# Editing a nanobody against a DUF5666 domain-containing protein

The target is a DUF5666 domain-containing protein from Bacteria candidate phyla.

Target sequence: MTNTDKWEKVEMAPTWDFEESSEMIGTFIITEDKVGPNESKMHTFDVEGSIFGVWGNTVLDDRLKQVQPGDKAKIVYVGLEKSEKSGREYKNFEVYRSKKIGKSDES

Starting nanobody, numbered sequentially along the chain: QVQLVETGGGLVQPGGSLRLSCTASGFSLGVSLTTWYRQAPGKQRELVAVINNRNGKTNYTDSVRGRFTISRDNTKNMVYLQMNSLKPEDTAVYYCNVFNNKSWGQGTQVTVSS

Computed backbone of the complex, before any changes:
Amino acid sequence: MTNTDKWEKVEMAPTWDFEESSEMIGTFIITEDKVGPNESKMHTFDVEGSIFGVWGNTVLDDRLKQVQPGDKAKIVYVGLEKSEKSGREYKNFEVYRSKKIGKSDES
Amino acid sequence: QVQLVETGGGLVQPGGSLRLSCTASGFSLGVSLTTWYRQAPGKQRELVAVINNRNGKTNYTDSVRGRFTISRDNTKNMVYLQMNSLKPEDTAVYYCNVFNNKSWGQGTQVTVSS
Repeated sequence: MTNTDKWEKVEMAPTWDFEESSEMIGTFIITEDKVGPNESKMHTFDVEGSIFGVWGNTVLDDRLKQVQPGDKAKIVYVGLEKSEKSGREYKNFEVYRSKKIGKSDES
Repeated sequence: QVQLVETGGGLVQPGGSLRLSCTASGFSLGVSLTTWYRQAPGKQRELVAVINNRNGKTNYTDSVRGRFTISRDNTKNMVYLQMNSLKPEDTAVYYCNVFNNKSWGQGTQVTVSS
């Protein structure tokens, strides 16, 4: 009876491990809201033909607002930082967007 | 292994419309992201649109937003790309793909010319 059913493996995209590699370069595809038990955003990128998810936080979500689908972006994890006002630790990121008009140096 | 078939391309005048279809065999599109890419002669393959078939969320590149609509019919295991207000720069071979599949289909040619 079970052999008449077709079963498909359900896969989730791996997430980028910024502790292993602090820099990710990829083409932005889509952001999905309320993912996982913490209802975080998940930003999905095409990294050299492989799909990776990047978990959001307030800082990263805000900086990614200027990245459009199809844009090549670089995300750099800069570390844990402490808010001067609240004292809370947060993961801080830098985000760069590639321009398509000639080659540019990154800073 | 996923097998993808793109259909619906053709020759159309500027301002016209076409509806592309993406069919997968041996795999349910309903559990994946489905993307449309296109490649014009002498250019790199570029993203056009994406749909998460599970929840229906979509995204588009700026060059097609407002003109193209990606949609799904999970009962037919199909994803569509409705292309309106077509321009000569939309001329390309269009490909669909699914999450992490590295085997591209043959694509479907869209030609927009007067």

All structures and outcomes here are model predictions, and none has been checked by experiment.

## 1. Ser32→Tyr

The nanobody's Ser32, in CDR1, had no steady contact with the target. Replacing it with tyrosine left the calculation indifferent, so the starting design remained the parent, the best design so far. The ring only grazed target Glu11, while nanobody Arg54 gained a salt bridge to target Glu32.

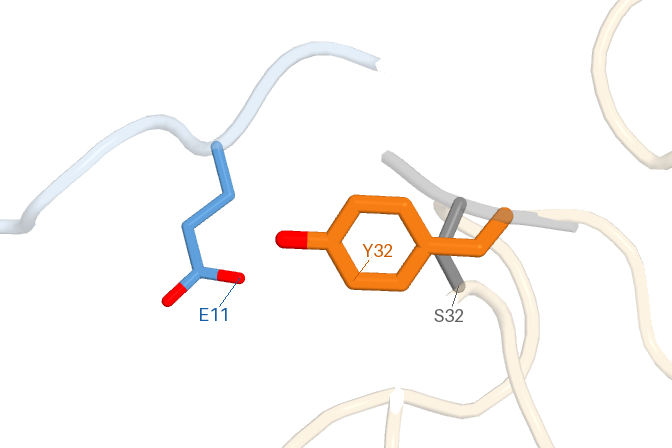
Ser32→Tyr beside target Glu11, with the old side chain gray, the new one orange and target residues blue. Dashes in these pictures mark polar contacts in a single prediction; the text follows the consensus of the predictions, so the two can differ.

## 2. Arg54→Tyr and Phe99→Asp

Arg54 in CDR2 had no steady partner, while Phe99 in CDR3 lay against target Glu11, Met12, Ala13 and Ile51. The calculation favored this variant, which became the parent. Tyr54 made no lasting contact, Asp99 rested on target Val10, and nanobody Lys57 gained a salt bridge to target Asp33. That bridge may have contributed, but neither edit can be credited alone.

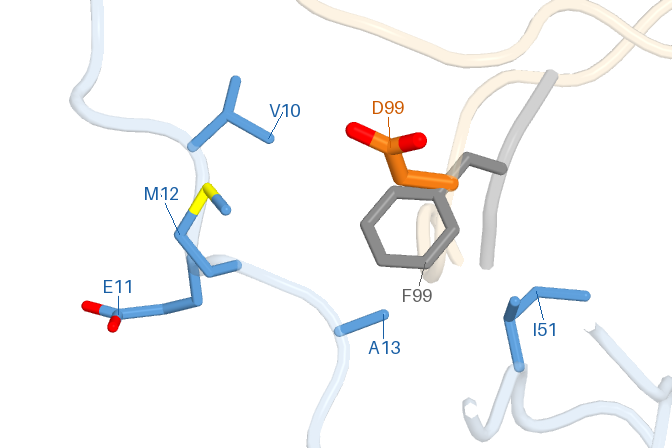
Phe99→Asp with target Val10, Glu11, Met12, Ala13 and Ile51.

## 3. Asp99→Trp

The parent's Asp99 touched target Val10. Tryptophan here was expected to hurt and was dropped. It covered target Met12, Ala13 and Ile51, but neighboring Asn100 lost both its packing on target Ile51 and its hydrogen bond to that residue's backbone. The bulky ring probably gained its contacts at its neighbor's expense.

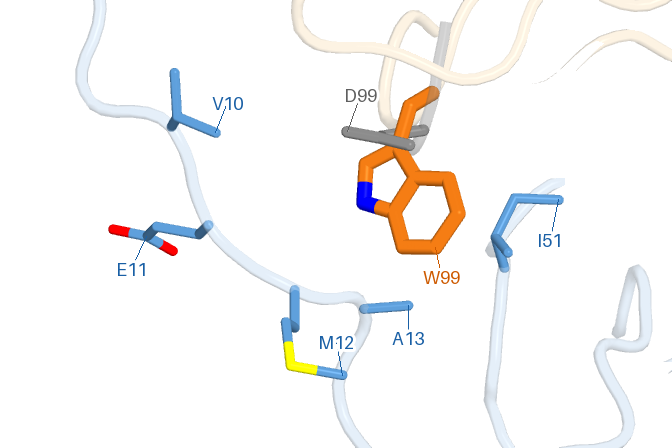
Asp99→Trp with target Val10, Met12, Ala13 and Ile51.

## 4. Gly26→Ile and Asn59→Tyr

Gly26 in CDR1 shared a backbone hydrogen bond with target Glu8. Asn59 in CDR2 bonded to the backbone of target Ile29 and nestled against Ile30 and Pro69. The pair was strongly disfavored, and the model could no longer place the nanobody reliably. Either edit could be responsible, as both put bulk where a smaller residue had made a hydrogen bond.

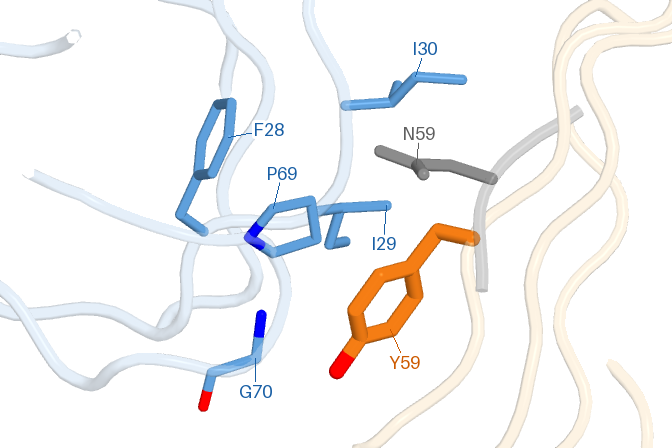
Asn59→Tyr with target Ile29, Ile30 and Pro69.

## 5. Ser28→Ala

Ser28 in CDR1 only brushed target Trp7. Alanine was expected neither to help nor to hurt, and the parent stayed. It made no steady contact, suggesting that the serine hydroxyl had contributed little.

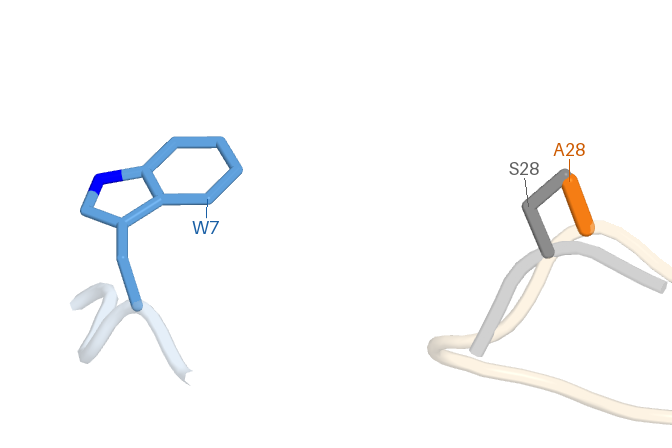
Ser28→Ala near target Trp7.

## 6. Gly26→Arg and Asn59→Ser

This variant again changed Gly26, bonded to target Glu8, and Asn59, set against target Ile29, Ile30 and Pro69. It was disfavored by the calculation. Arg26 lost the backbone bond. Ser59 kept its hydrogen bond and its contact with target Ile30 but no longer reached Pro69. Either loss might explain the decline.

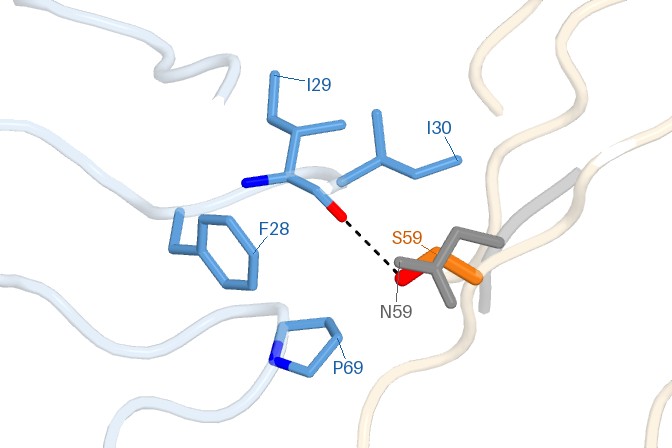
Asn59→Ser with target Ile29, Ile30 and Pro69.

## 7. Lys57→Tyr

Lys57 in CDR2 lay along target Ile30, hydrogen-bonded to the Thr31 backbone and formed a salt bridge with Asp33. The calculation disfavored tyrosine. The ring leaned on target Glu32 instead, and framework Thr61 picked up target Pro69. These contacts apparently could not replace a flexible, positive side chain suited to this acidic patch.

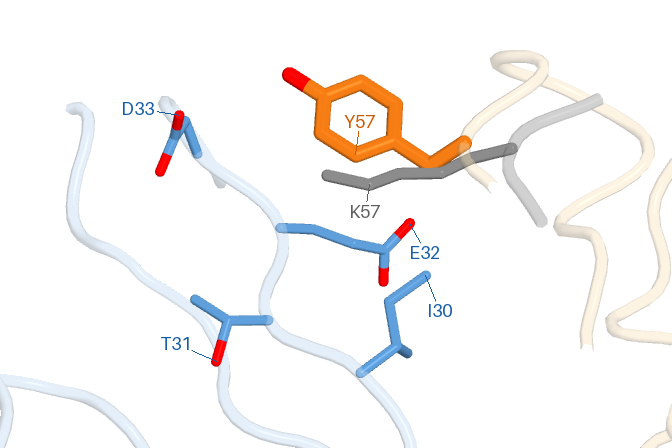
Lys57→Tyr with target Ile30, Thr31, Glu32 and Asp33.

## 8. Leu33→Met and Asn55→Tyr

Leu33 in CDR1 sat against target Thr44, and Asn55 in CDR2 hydrogen-bonded to target Glu32. Together the edits were expected to hurt. Met33 merely skimmed target Ile30 and Thr44, and Tyr55 hardly touched Glu32. Defined interactions had become glancing ones, a likely cost that cannot be divided between the edits.

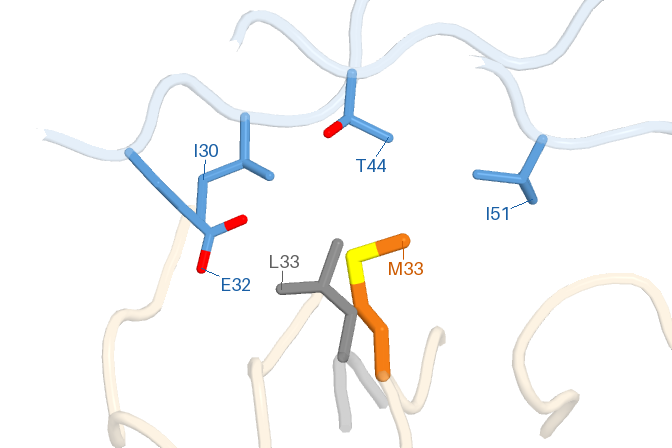
Leu33→Met with target Ile30 and Thr44.

## 9. Asp99→Ser

Asp99, still resting on target Val10, was shortened to serine. The calculation showed no real preference, so aspartate stayed. Ser99 grazed target Ile51, while nanobody Lys57 traded its bonds to target Thr31 and Asp33 for packing on Glu32. Evidently the charge at 99 was dispensable, and those lysine bonds were not decisive on their own.

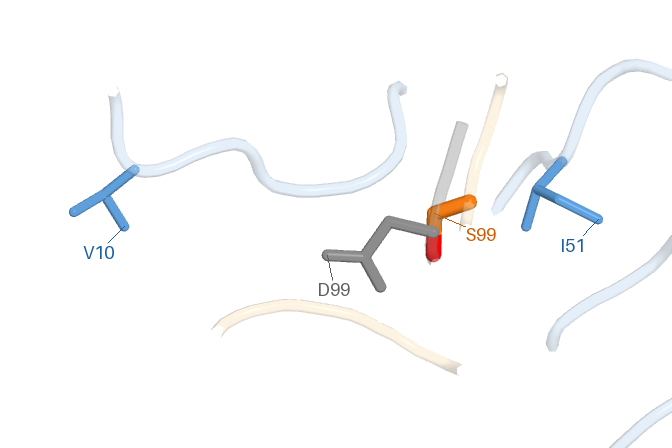
Asp99→Ser with target Val10 and Ile51.

## 10. Asn55→Lys and Lys57→Phe

Asn55 bonded to target Glu32, and Lys57 engaged target Ile30, Thr31 and Asp33. This variant was disfavored. Lys55 just reached target Val35, and Phe57 settled on Glu32. Moving the positive charge along the loop did not restore the lost polar contacts, which probably mattered collectively.

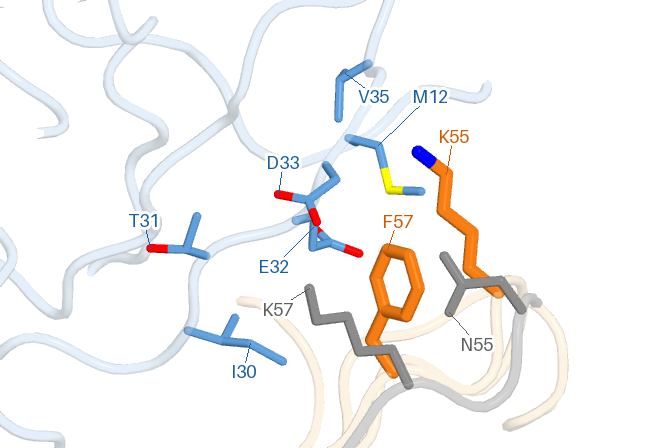
Asn55→Lys and Lys57→Phe with target Ile30, Thr31, Glu32, Asp33 and Val35.

## 11. Val50→Thr

Val50 in CDR2 pressed against target Ile29 and Ile30. Threonine was expected to hurt badly, leaving no trustworthy model of the complex. The two side chains have nearly the same shape, so the likely problem was burying a hydroxyl against hydrophobic isoleucines.

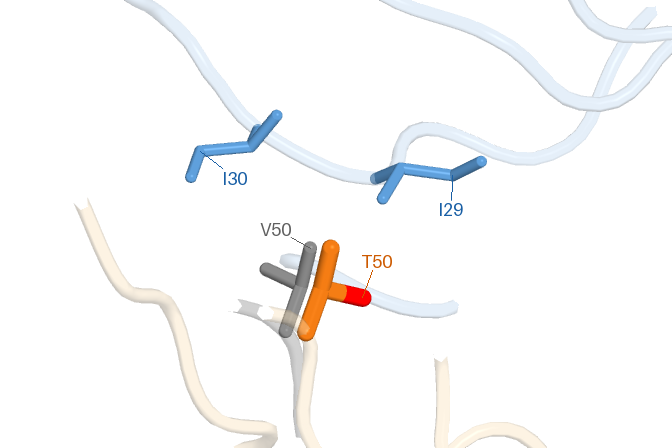
Val50→Thr with target Ile29 and Ile30.

## 12. Leu29→Arg and Ser32→Tyr

Neither Leu29 nor Ser32, both in CDR1, had a steady hold on the target. The calculation favored the pair, and both edits passed into the new parent.

The nanobody shifted its pose. Tyr32 now lay against target Met12 and Glu32 and hydrogen-bonded to Glu32 and Thr44, while Arg29 lightly touched target Glu8, Lys9 and Glu11. Nanobody Tyr54 reached target Val10, and Lys102 bonded to the target's Gly49 backbone. Since Tyr32 did little in variant 1, its usefulness seems to depend on Arg29, the edits from variant 2, or both.

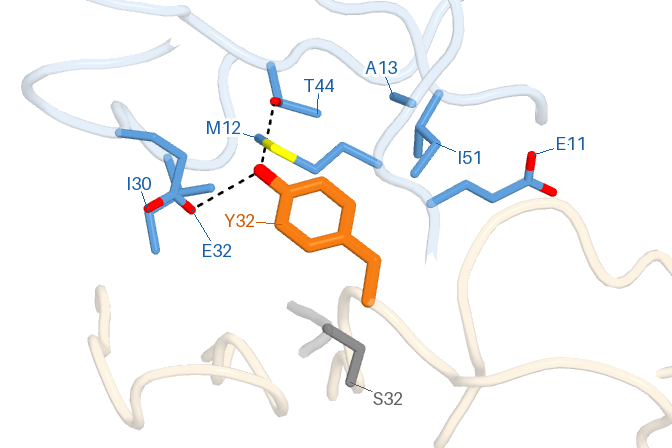
Ser32→Tyr with target Met12, Glu32 and Thr44.

## 13. Ser28→Thr and Asn55→Arg

In the new pose, Ser28 brushed target Glu8 and Asn55 brushed target Glu32. These edits were expected to hurt. Thr28 had no steady partner, and Arg55 only skimmed target Glu32, Asp33 and Lys34. Although nanobody Leu33 gained target Ile51, Tyr32 lost its packing on target Glu32 and its bond to Thr44, and Lys57 lost its salt bridge. The harm may therefore have been indirect.

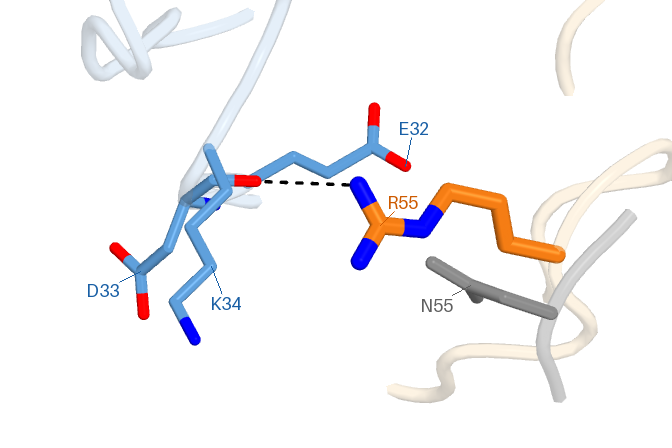
Asn55→Arg with target Glu32, Asp33 and Lys34.

## 14. Asn100→Leu

Asn100 in CDR3 touched target Ser50 and hydrogen-bonded to the Ile51 backbone. Leucine was favored by the calculation and carried forward. It fitted against target Asp46, Gly49, Ser50 and Ile51, and framework Leu47 gained contact with target Ile29. Broader nonpolar packing apparently outweighed losing the asparagine's bond and those from nanobody Lys102 to target Gly49 and Ser50.

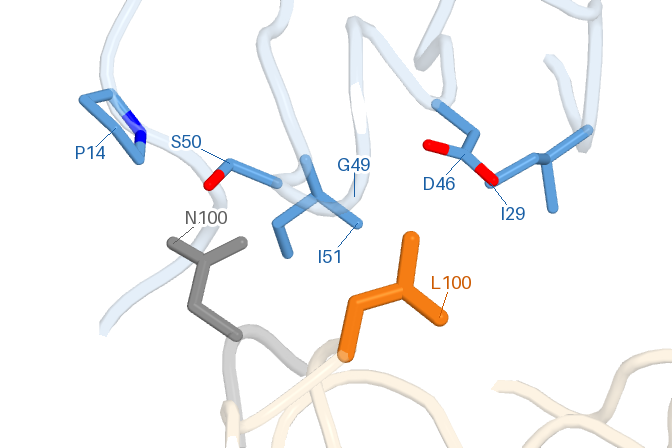
Asn100→Leu with target Asp46, Gly49, Ser50 and Ile51.

## 15. Tyr54→Phe and Asn59→Trp

Tyr54 now lay over target Val10 and Glu11, bonding to the Glu11 backbone, while Asn59 still held target Ile29, Ile30 and Pro69. The calculation strongly disfavored this variant and found no dependable pose. Crowding at 59 would fit variant 4, though removing the tyrosine hydroxyl could also have mattered.

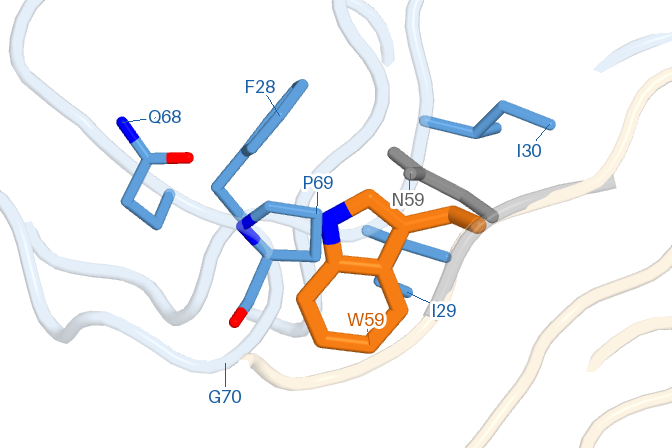
Asn59→Trp laid onto the parent's pose, with target Ile29, Ile30 and Pro69.

## 16. Tyr32→Val and Asn59→Tyr

Tyr32 engaged target Met12, Glu32 and Thr44, and Asn59 bonded to the target's Ile29 backbone. Replacing both was expected to hurt greatly, and the placement again became uncertain. Valine lacks tyrosine's reach and hydroxyl. An aromatic at 59 had also accompanied a lost pose each time it appeared, though always alongside another edit.

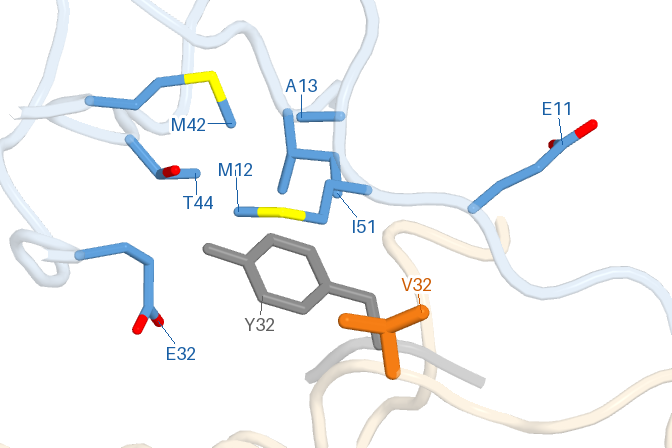
Tyr32→Val laid onto the parent's pose, with target Met12, Glu32 and Thr44.

## 17. Asn52→Gly and Lys57→Arg

Asn52 in CDR2 hydrogen-bonded to target Glu32, and Lys57 spanned target Ile30, Thr31 and Asp33. This pair was heavily disfavored. Gly52 scarcely touched target Ile30 and Glu32. Arg57 kept the salt bridge but packed on Glu32 and lost the Thr31 bond.

CDR1 contacts rearranged too, with some gains but the loss of a backbone bond between nanobody Gly30 and target Lys9. Keeping the charge at 57 was evidently insufficient in this combination.

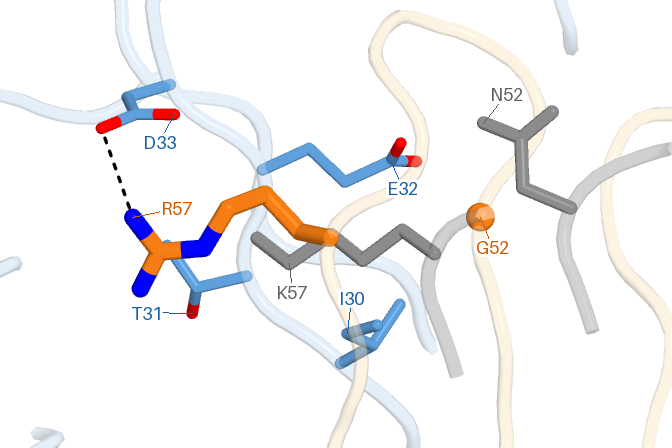
Asn52→Gly and Lys57→Arg with target Ile30, Thr31, Glu32 and Asp33.

## 18. Asn52→Thr and Asp99→Gly

Asn52 bonded to target Glu32, and Asp99 now rested on target Ile51. The edits were expected to hurt severely. Thr52 kept the bond and packed on target Ile30 and Glu32, while Gly99 barely reached Ile51. Nanobody Tyr32, however, lost its hold on target Glu32 and Thr44. Either a branched neighbor or a looser CDR3 might have unsettled it.

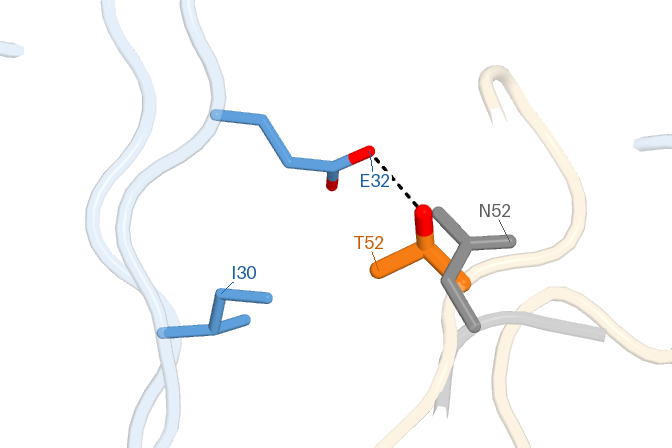
Asn52→Thr with target Ile30 and Glu32.

## 19. Lys102→Ile

Lys102 in CDR3 no longer had a steady target contact. Isoleucine was essentially neutral in the calculation and was not kept. It found no partner either, suggesting that this position now lay outside the interface.

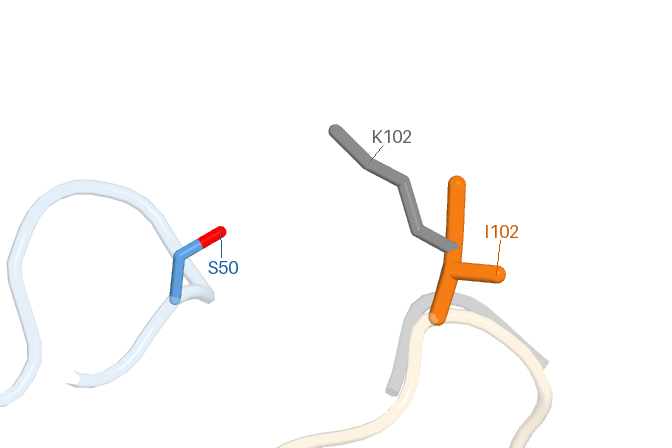
Lys102→Ile near target Ser50.

## What this target wants from a binder

The best design was variant 14, carrying Leu29→Arg, Ser32→Tyr, Arg54→Tyr, Phe99→Asp and Asn100→Leu. The calculation favored it by a wide margin over the start and modelled its interface with confidence.

Final sequence: QVQLVETGGGLVQPGGSLRLSCTASGFSRGVYLTTWYRQAPGKQRELVAVINNYNGKTNYTDSVRGRFTISRDNTKNMVYLQMNSLKPEDTAVYYCNVDLNKSWGQGTQVTVSS

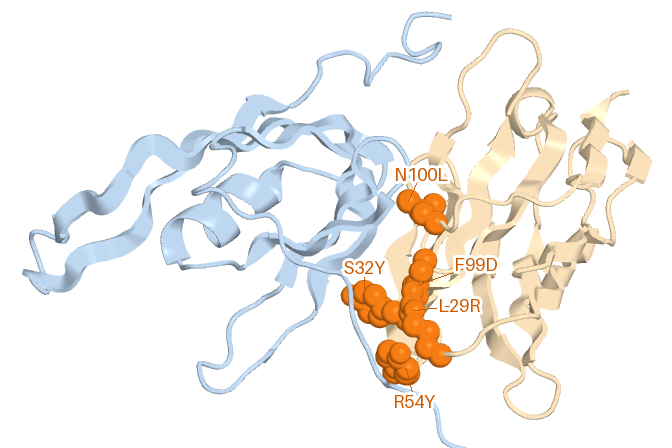
The final complex, with the target pale blue, the nanobody pale orange and side chains that differ from the start as orange spheres.

The predictions favor nonpolar side chains over target Ile29 and Ile30, supplied by nanobody Val50, Leu33 and Leu47, and a leucine at 100 against target Gly49 to Ile51. Single edits gave the clearest evidence for Val50 and Leu100, and for lysine over tyrosine at 57, beside target Asp33.

Around that core, they favor well-placed hydrogen-bonding groups. Nanobody Tyr32 and Asn52 meet target Glu32, Tyr54 and Asn59 reach the target backbone at Glu11 and Ile29, and framework Tyr37 bonds to target Asp46. Support for these comes from paired edits or modelled contacts alone.

Nanobody positions 28 and 102 tolerated alanine and isoleucine respectively, and 99 accepted serine. The predictions argue against a hydroxyl at 50, tryptophan at 99 and aromatics at 57. Less certainly, they also discourage aromatics at 59 and replacing Asn52 or Asn55.